The target is a post-transcriptional regulator from Neobacillus, possibly a single domain of it.

Target sequence: MKMDNGQFRTQVKPAMVSKLEEFRLLGYDSVSESELWEYLTKKKWRKVTDEKKLYEIIQDILSIKVSDYISFATIETYKTAEFSLEDEEEWKELLK

Starting minibinder sequence: SEKERRRRILKAKMKALAIKIFVAIVGEGVDDDEIAIEYWNKLVEILESGDSQKVLDYLKELLGKYLGGSKYAEEIFKEYKEFMELVKQQ

Predicted structure:
């Protein structure tokens, strides 16, 4: 049986939207919900063999770091990503 | 305006934090998937209302119901309450 966690995709959409708001506020407003879902499937859930519960999927969404996604997307396009910034520090700068 | 931008950032961070708190409560306390979905849907509805006090009250209700006696109860809500105060200072 293939595990793609799609059975909860509709239910977890508000968590995906919340994460995408974080991307947008940090200057990355071109990322779509579908692209973020693809990232979860290819990176976080690549080796998952057990069916995840709703809260586990939401937890995985919340754990996405903008820097990790950008690094993944850059490698997919054969470009180097920068690893020098943490999401928390970027949030602190924006709140000043 | 810069003031409005800061307010939007604070509210976005509060939403993300509310969802983190929900996951912590549900992950430790709720065994039934259908019940967890019902609680999640209600949280989403309250979040869309924009009323941060209603969010806090709802999450406190869930904590008391499923993790009553938790020694981390005040710690879990500490940061959320701090953001509520920051939004009021706008």
């Amino acid at each position: 049986m293939k595990m793609d966690n799609g059975q909860f995709r509709t239910q977890v959409k508000p968590a995906m939207v919340s994460k995408l708001e974080e991307f947008r506020l940090l200057g990355y407003d071109s990322v779509s919900e579908s692209e973020l879902w693809e990232y979860l499937t290819k990176k976080k859930w690549r080796k998952v063999t057990d069916e995840k519960k709703l809260y586990e999927i939401i937890q995985d969404i919340l754990s996405i770091k903008v820097s990790d996604y950008i690094s993944f997307a850059t490698i997919e396009t054969y470009k180097t990503a920068e690893f020098s910034l943490e999401d928390e520090e970027e949030w602190k700068e924006l709140l000043k | 305006s810069e003031k409005e931008r800061r307010r939007r950032i604070l509210k976005a961070k509060m939403k993300a934090l509310a969802i983190k708190i929900f996951v912590a409560i549900v992950g430790e306390g709720v065994d039934d998937d259908e019940i967890a979905i019902e609680y999640w849907n209600k949280l989403v509805e309250i979040l869309e209302s924009g009323d941060s006090q209603k969010v806090l009250d709802y999450l406190k209700e869930l904590l008391g119901k499923y993790l009553g006696g938790s020694k981390y109860a005040e710690e879990i809500f500490k940061e959320y309450k701090e953001f509520m105060e920051l939004v009021k200072q706008q």

Nothing here was measured: every structure and every effect on binding is a computer prediction.

What happens when K changes to S at position 15, in the binder's first helix? Computed binding goes down. K15 rests against target S18 and forms a salt bridge with target E21. Serine loses the bridge and only grazes S18, probably because it is too short. The starting design remains the parent, on which the next variant is built.

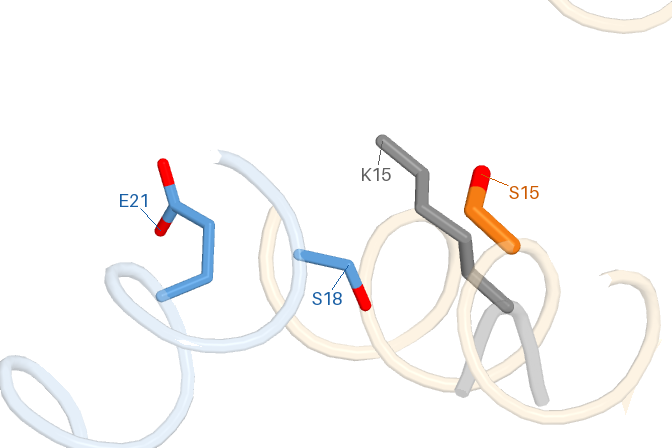
K to S at position 15 beside target S18 and E21, with the old side chain gray, the new one orange and target residues blue. Only one of the repeated predictions is pictured each time, with dashes for its possible hydrogen bonds; the discussion ignores those that don't recur across predictions.

How does the binder fare with I to L at position 19, K to R at 20, D to S at 31 and K to E at 81? The set is predicted to be advantageous, and this variant becomes the parent. L19 keeps isoleucine's contact with target L62 and adds target A15, which binder W40 gives up. R20 meets L62 more lightly than lysine did, loop position 31 still just brushes target K53, and 81 makes no lasting contact. A better nonpolar fit at 19 is plausible, but no mutation is tested alone.

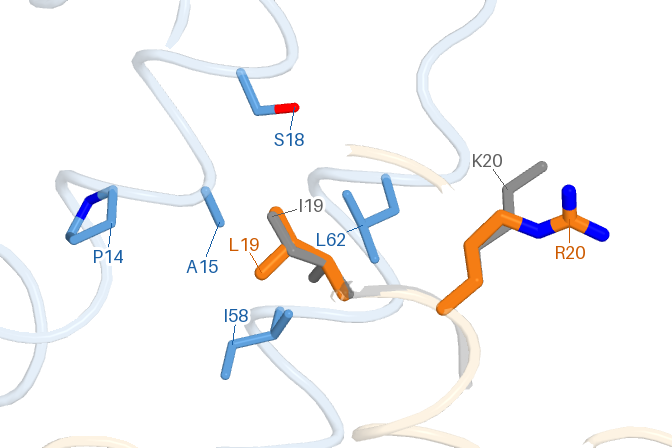
I to L at position 19 and K to R at 20, with target P14, A15, S18, I58 and L62.

What about R to M at position 20, F to Q at 22, V to L at 23 and A to M at 36? Together they are predicted to be very damaging. The binder no longer has a reliable placement, so only the old contacts can guide us. V23 nestles against target I58 and Q59, while the other three lie at the fringe. Leucine may crowd that spot, or glutamine may remove nonpolar packing, and the parent stays.

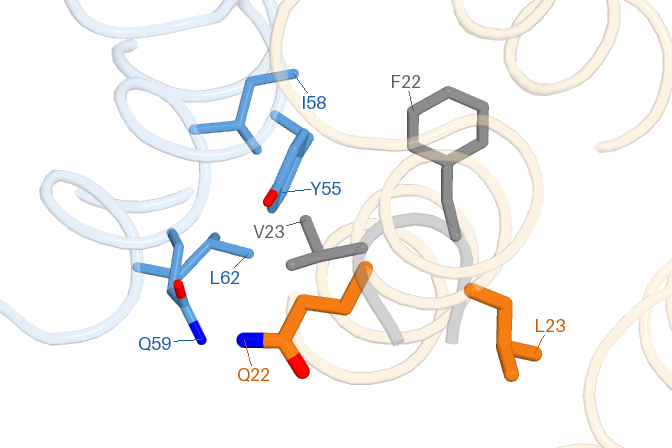
V to L at position 23 and F to Q at 22, overlaid on the parent's pose with target Y55, I58, Q59 and L62.

Can the binder take R to Y at position 20 with V to L at 44, in its second helix? Computed binding drops sharply, and its position on the target becomes uncertain. The parent's V44 sits against the ring of target P14, where a longer side chain might not fit, though the bulky tyrosine near target L62 could also be responsible.

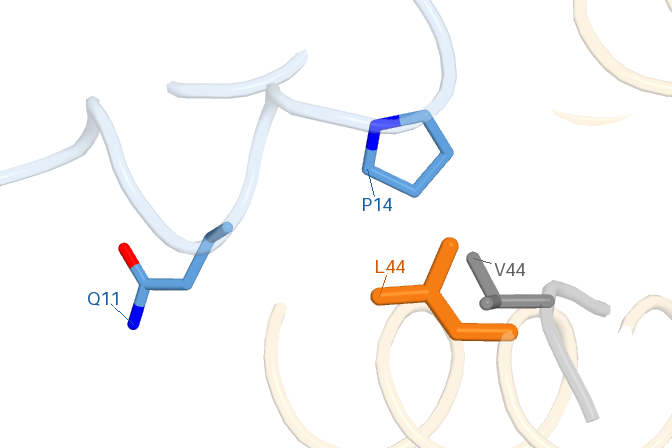
V to L at position 44, with target Q11 and P14.

Do F to S at position 22 and D to E at 33 change much? They are expected to hurt badly, leaving no dependable model of the complex. In the parent, F22 only skims target I58 and D33 only skims target K53, which explains little. Losing the large aromatic ring may disturb the binder's own packing.

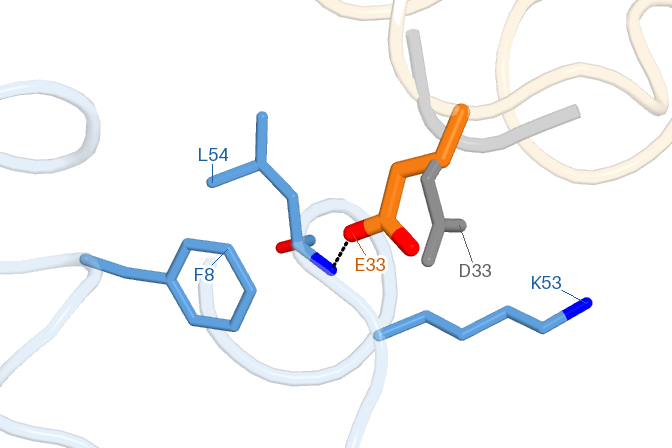
D to E at position 33, with target F8, K53 and L54.

What follows from A to K at position 12 and W to Y at 40? The pair is predicted to weaken binding greatly, and the docking becomes unreliable. W40 hydrogen-bonds to the backbone of target Q11 and lies against P14, L54 and I58. Tyrosine, with a smaller ring and a differently placed donor, probably cannot do both jobs. Lysine could also be too large where A12 meets target E21.

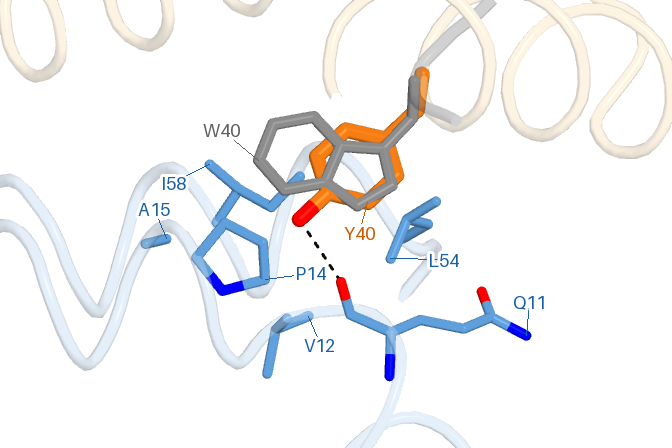
W to Y at position 40, with target Q11, V12, P14, A15, L54 and I58.

And A to G at position 16, F to I at 22, G to E at 27 and I to H at 37? Computed binding falls steeply, with no settled arrangement of the chains. Of these, only I37 has a firm contact in the parent, with target L54. The more polar histidine may suit that leucine poorly, and glycine can loosen a helix, but the effects cannot be separated.

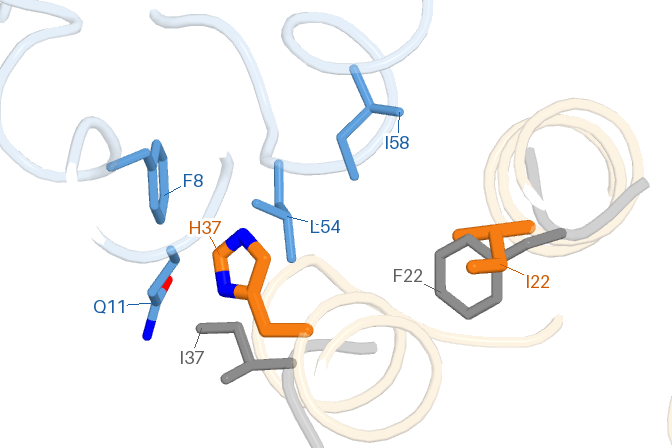
I to H at position 37 and F to I at 22, placed on the parent's pose with target F8, Q11, L54 and I58.

What does R to P at position 20 do alone? It is predicted to be severely damaging, and the binder loses its defined position. R20 has only a glancing contact with target L62, so the likelier cause is the backbone. Proline lacks the amide hydrogen that a helix needs, and may distort the stretch carrying binder L19 and V23.

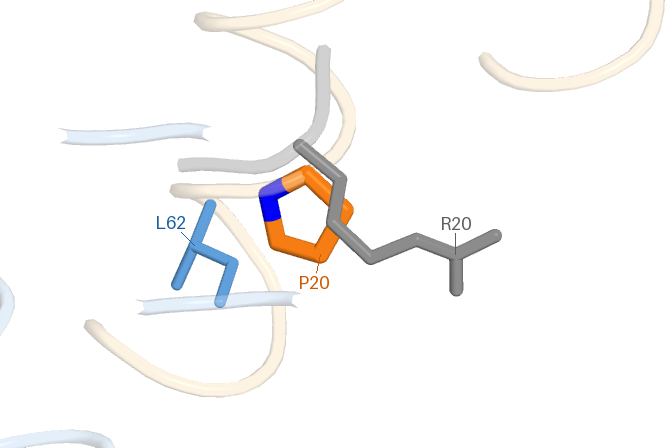
R to P at position 20, superimposed on the parent's pose near target L62.

How about A to V at position 16, L to K at 19, I to V at 37 and V to A at 44? This variant is expected to hurt considerably and yields no trustworthy complex. Lysine puts a charge where L19 met nonpolar target A15 and L62, and the smaller residues at 37 and 44 may pull away from target L54 and P14. Valine also adds bulk near target S18 and E22. Any of these could contribute.

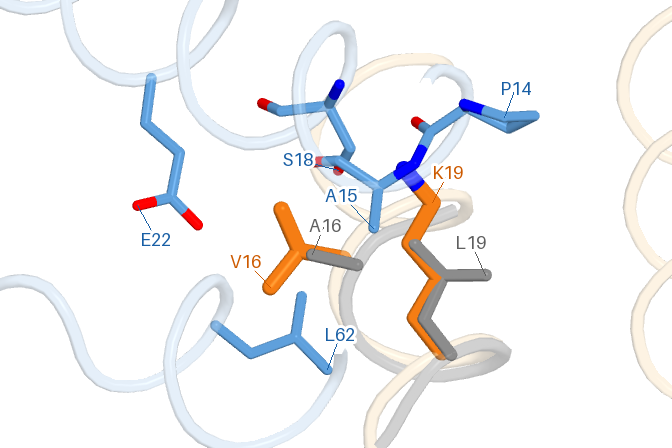
L to K at position 19 and A to V at 16, overlaid on the parent's pose with target P14, A15, S18, E22 and L62.

Is there room for A to I at position 12, L to V at 19, R to V at 20 and D to E at 33? Computed binding goes far down, and the placement is again unclear. The first three put beta-branched residues, which favor helices less, into one helix. Isoleucine might also crowd target E21, and V19 might fall short of target A15 and L62.

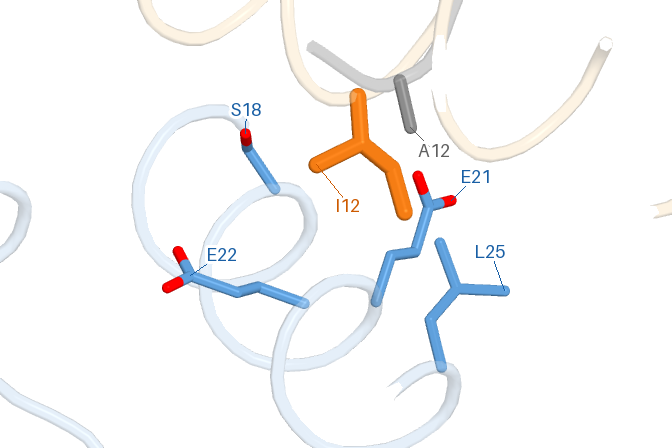
A to I at position 12, with target S18, E21, E22 and L25.

What if R returns to K at position 20 while V changes to F at 44? The predicted damage is large, with no convincing docking. Since the starting design carries K20, suspicion falls on phenylalanine, which may be too big for the space valine fills against target P14.

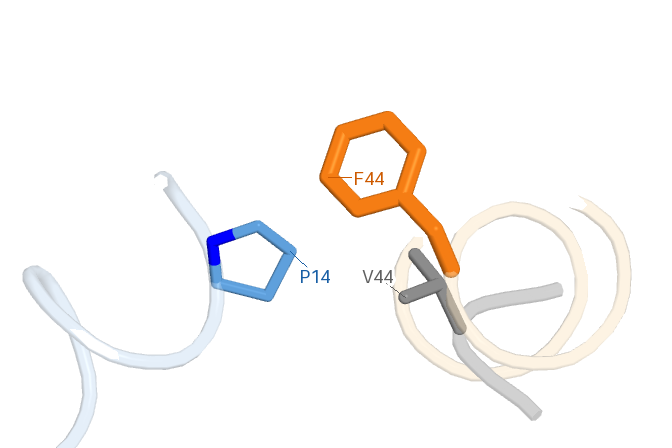
V to F at position 44, with target P14.

What does D to E at position 33, in the second helix, do by itself? It is predicted to strengthen binding, giving a new parent. Where aspartate hardly reached target K53, glutamate lies against it and hydrogen-bonds to the backbone of target L54. The extra methylene seems to supply the reach. The two earlier variants containing E33 therefore probably suffered from their other mutations, which points to serine at 22 in the first.

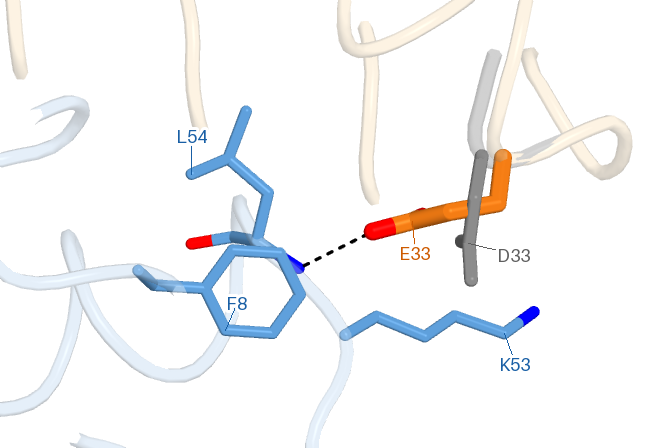
D to E at position 33, shown with target F8, K53 and L54.

How do K to Q at position 13 and G to R at 27, both in the first helix, affect this parent? They are expected to help, and both are carried forward. Position 13 has no lasting target contact either way. Glycine offered target Y55 almost nothing, whereas R27 lies along it and hydrogen-bonds to target Q59. Arginine's long chain and polar tip suit these neighbors, making it the likelier contributor, though it is not tested alone.

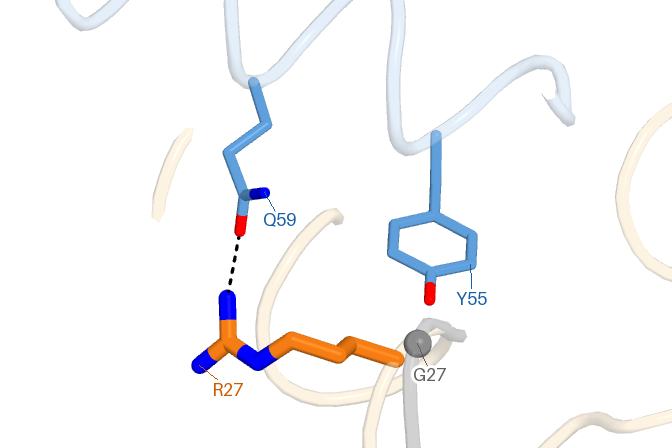
G to R at position 27, with target Y55 and Q59.

Does S to P at position 70 matter? It is predicted to be tolerated, without a gain, so the parent stays. Neither residue holds a contact with the target, and this site is in a loop, which usually accepts proline more readily than a helix does.

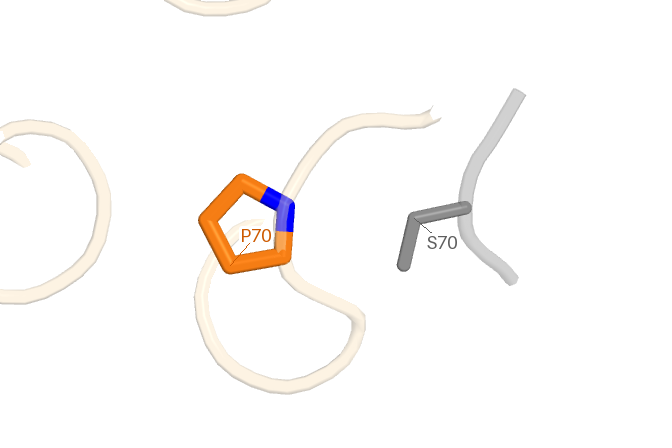
S to P at position 70, with the old binder laid onto the new pose and no target residue close enough to draw.

What comes of I to L at position 9, K to Q at 15, V to A at 23 and E to N at 33? Computed binding goes down a long way. L9 keeps the contact with target L25, but Q15 only brushes target P14 and S18. A23 retains target Q59 and loses I58, while N33 loosens from target K53 and drops the hydrogen bond to L54. Binder R27 also loses its bond to Q59. These losses seem to outweigh the packing that W40 gains with target Q11.

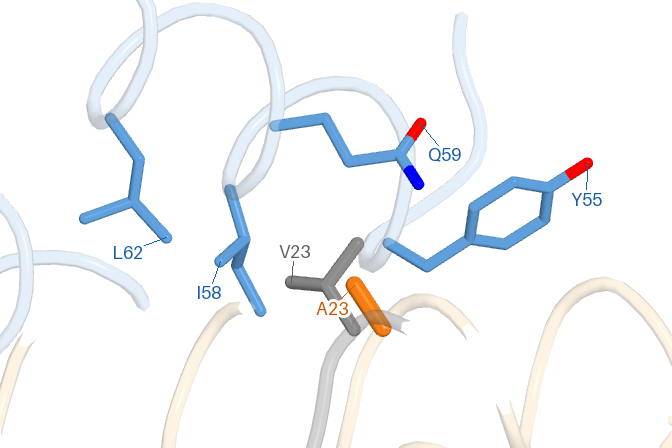
V to A at position 23, with target Y55, I58, Q59 and L62.

And Y to N at position 72, in the fourth helix? Computed binding is about the same, and the parent is kept. Neither side chain steadily engages the target, which probably explains the indifference.

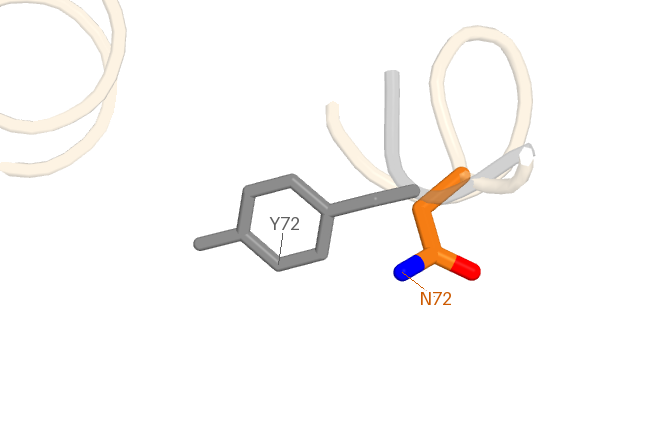
Y to N at position 72, with no target residue near enough to draw.

What does reversing a charge, K to E at position 15, do? The mutation is predicted to be tolerated, and the parent is unchanged. By now K15 rests on target S18 without its original salt bridge, and glutamate keeps that contact. Binder R8 meanwhile gains a salt bridge to target E21 and packs against L25. Set beside the serine variant, this suggests that length matters more than charge here.

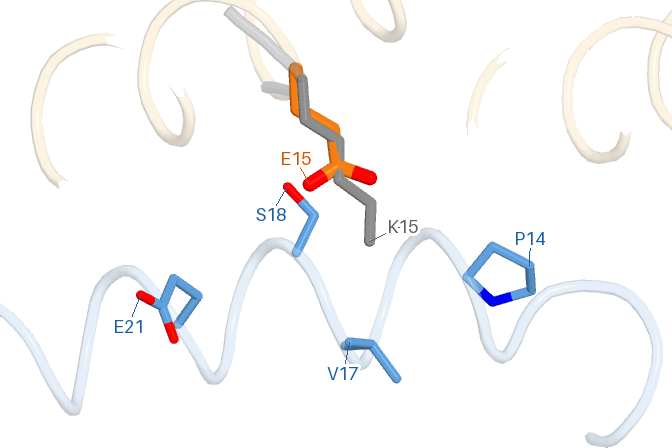
K to E at position 15, with target P14, V17, S18 and E21.

What about K to G at position 15 with V to L at 23? The pair is predicted to weaken binding drastically, leaving the binder's placement unresolved. Glycine removes the side chain that met target S18 and may destabilize the helix, while leucine may fit poorly against target I58 and Q59.

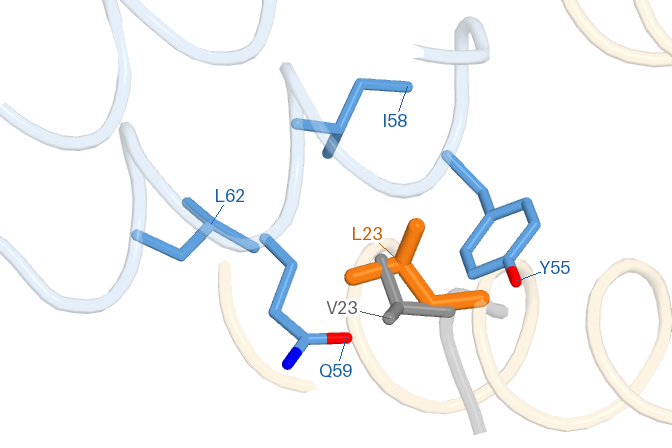
V to L at position 23, with target Y55, I58, Q59 and L62.

The best design is thus the parent carrying Q13, L19, R20, R27, S31, E33 and E81. It is predicted to bind far better than the start, with a confidently modelled interface.

Final sequence: SEKERRRRILKAQMKALALRIFVAIVREGVSDEEIAIEYWNKLVEILESGDSQKVLDYLKELLGKYLGGSKYAEEIFKEYEEFMELVKQQ

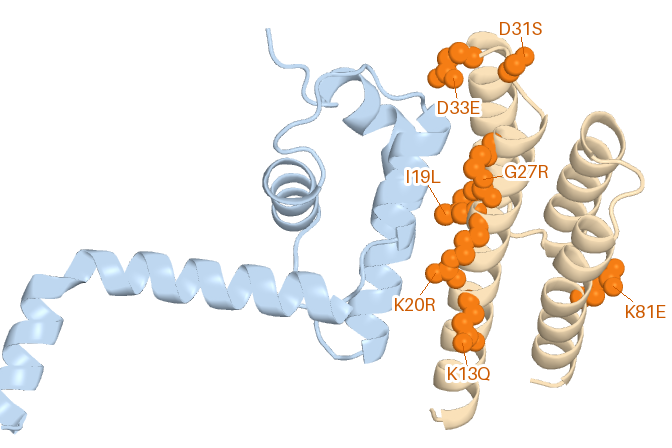
The final complex, with the target pale blue, the binder pale orange and side chains that differ from the start as orange spheres.

The predictions favor a nonpolar center presented by the binder's first two helices. W40 covers target P14, L54 and I58 and hydrogen-bonds to the Q11 backbone. Around it, medium-sized aliphatic residues meet the target: L19 on A15 and L62, V23 on I58 and Q59, V26 on Y55, I37 on L54 and V44 on P14, with I9 farther along on L25.

At the edges, they favor long polar side chains: glutamate at 33 for target K53 and the L54 backbone, arginine at 27 for target Y55 and Q59, and lysine or glutamate at 15 for target S18. They disfavor proline at 20 and serine at 15. Resizing V23 or V44, replacing F22 or W40, and putting a charge at 19 also look risky, although those warnings come only from variants with several mutations.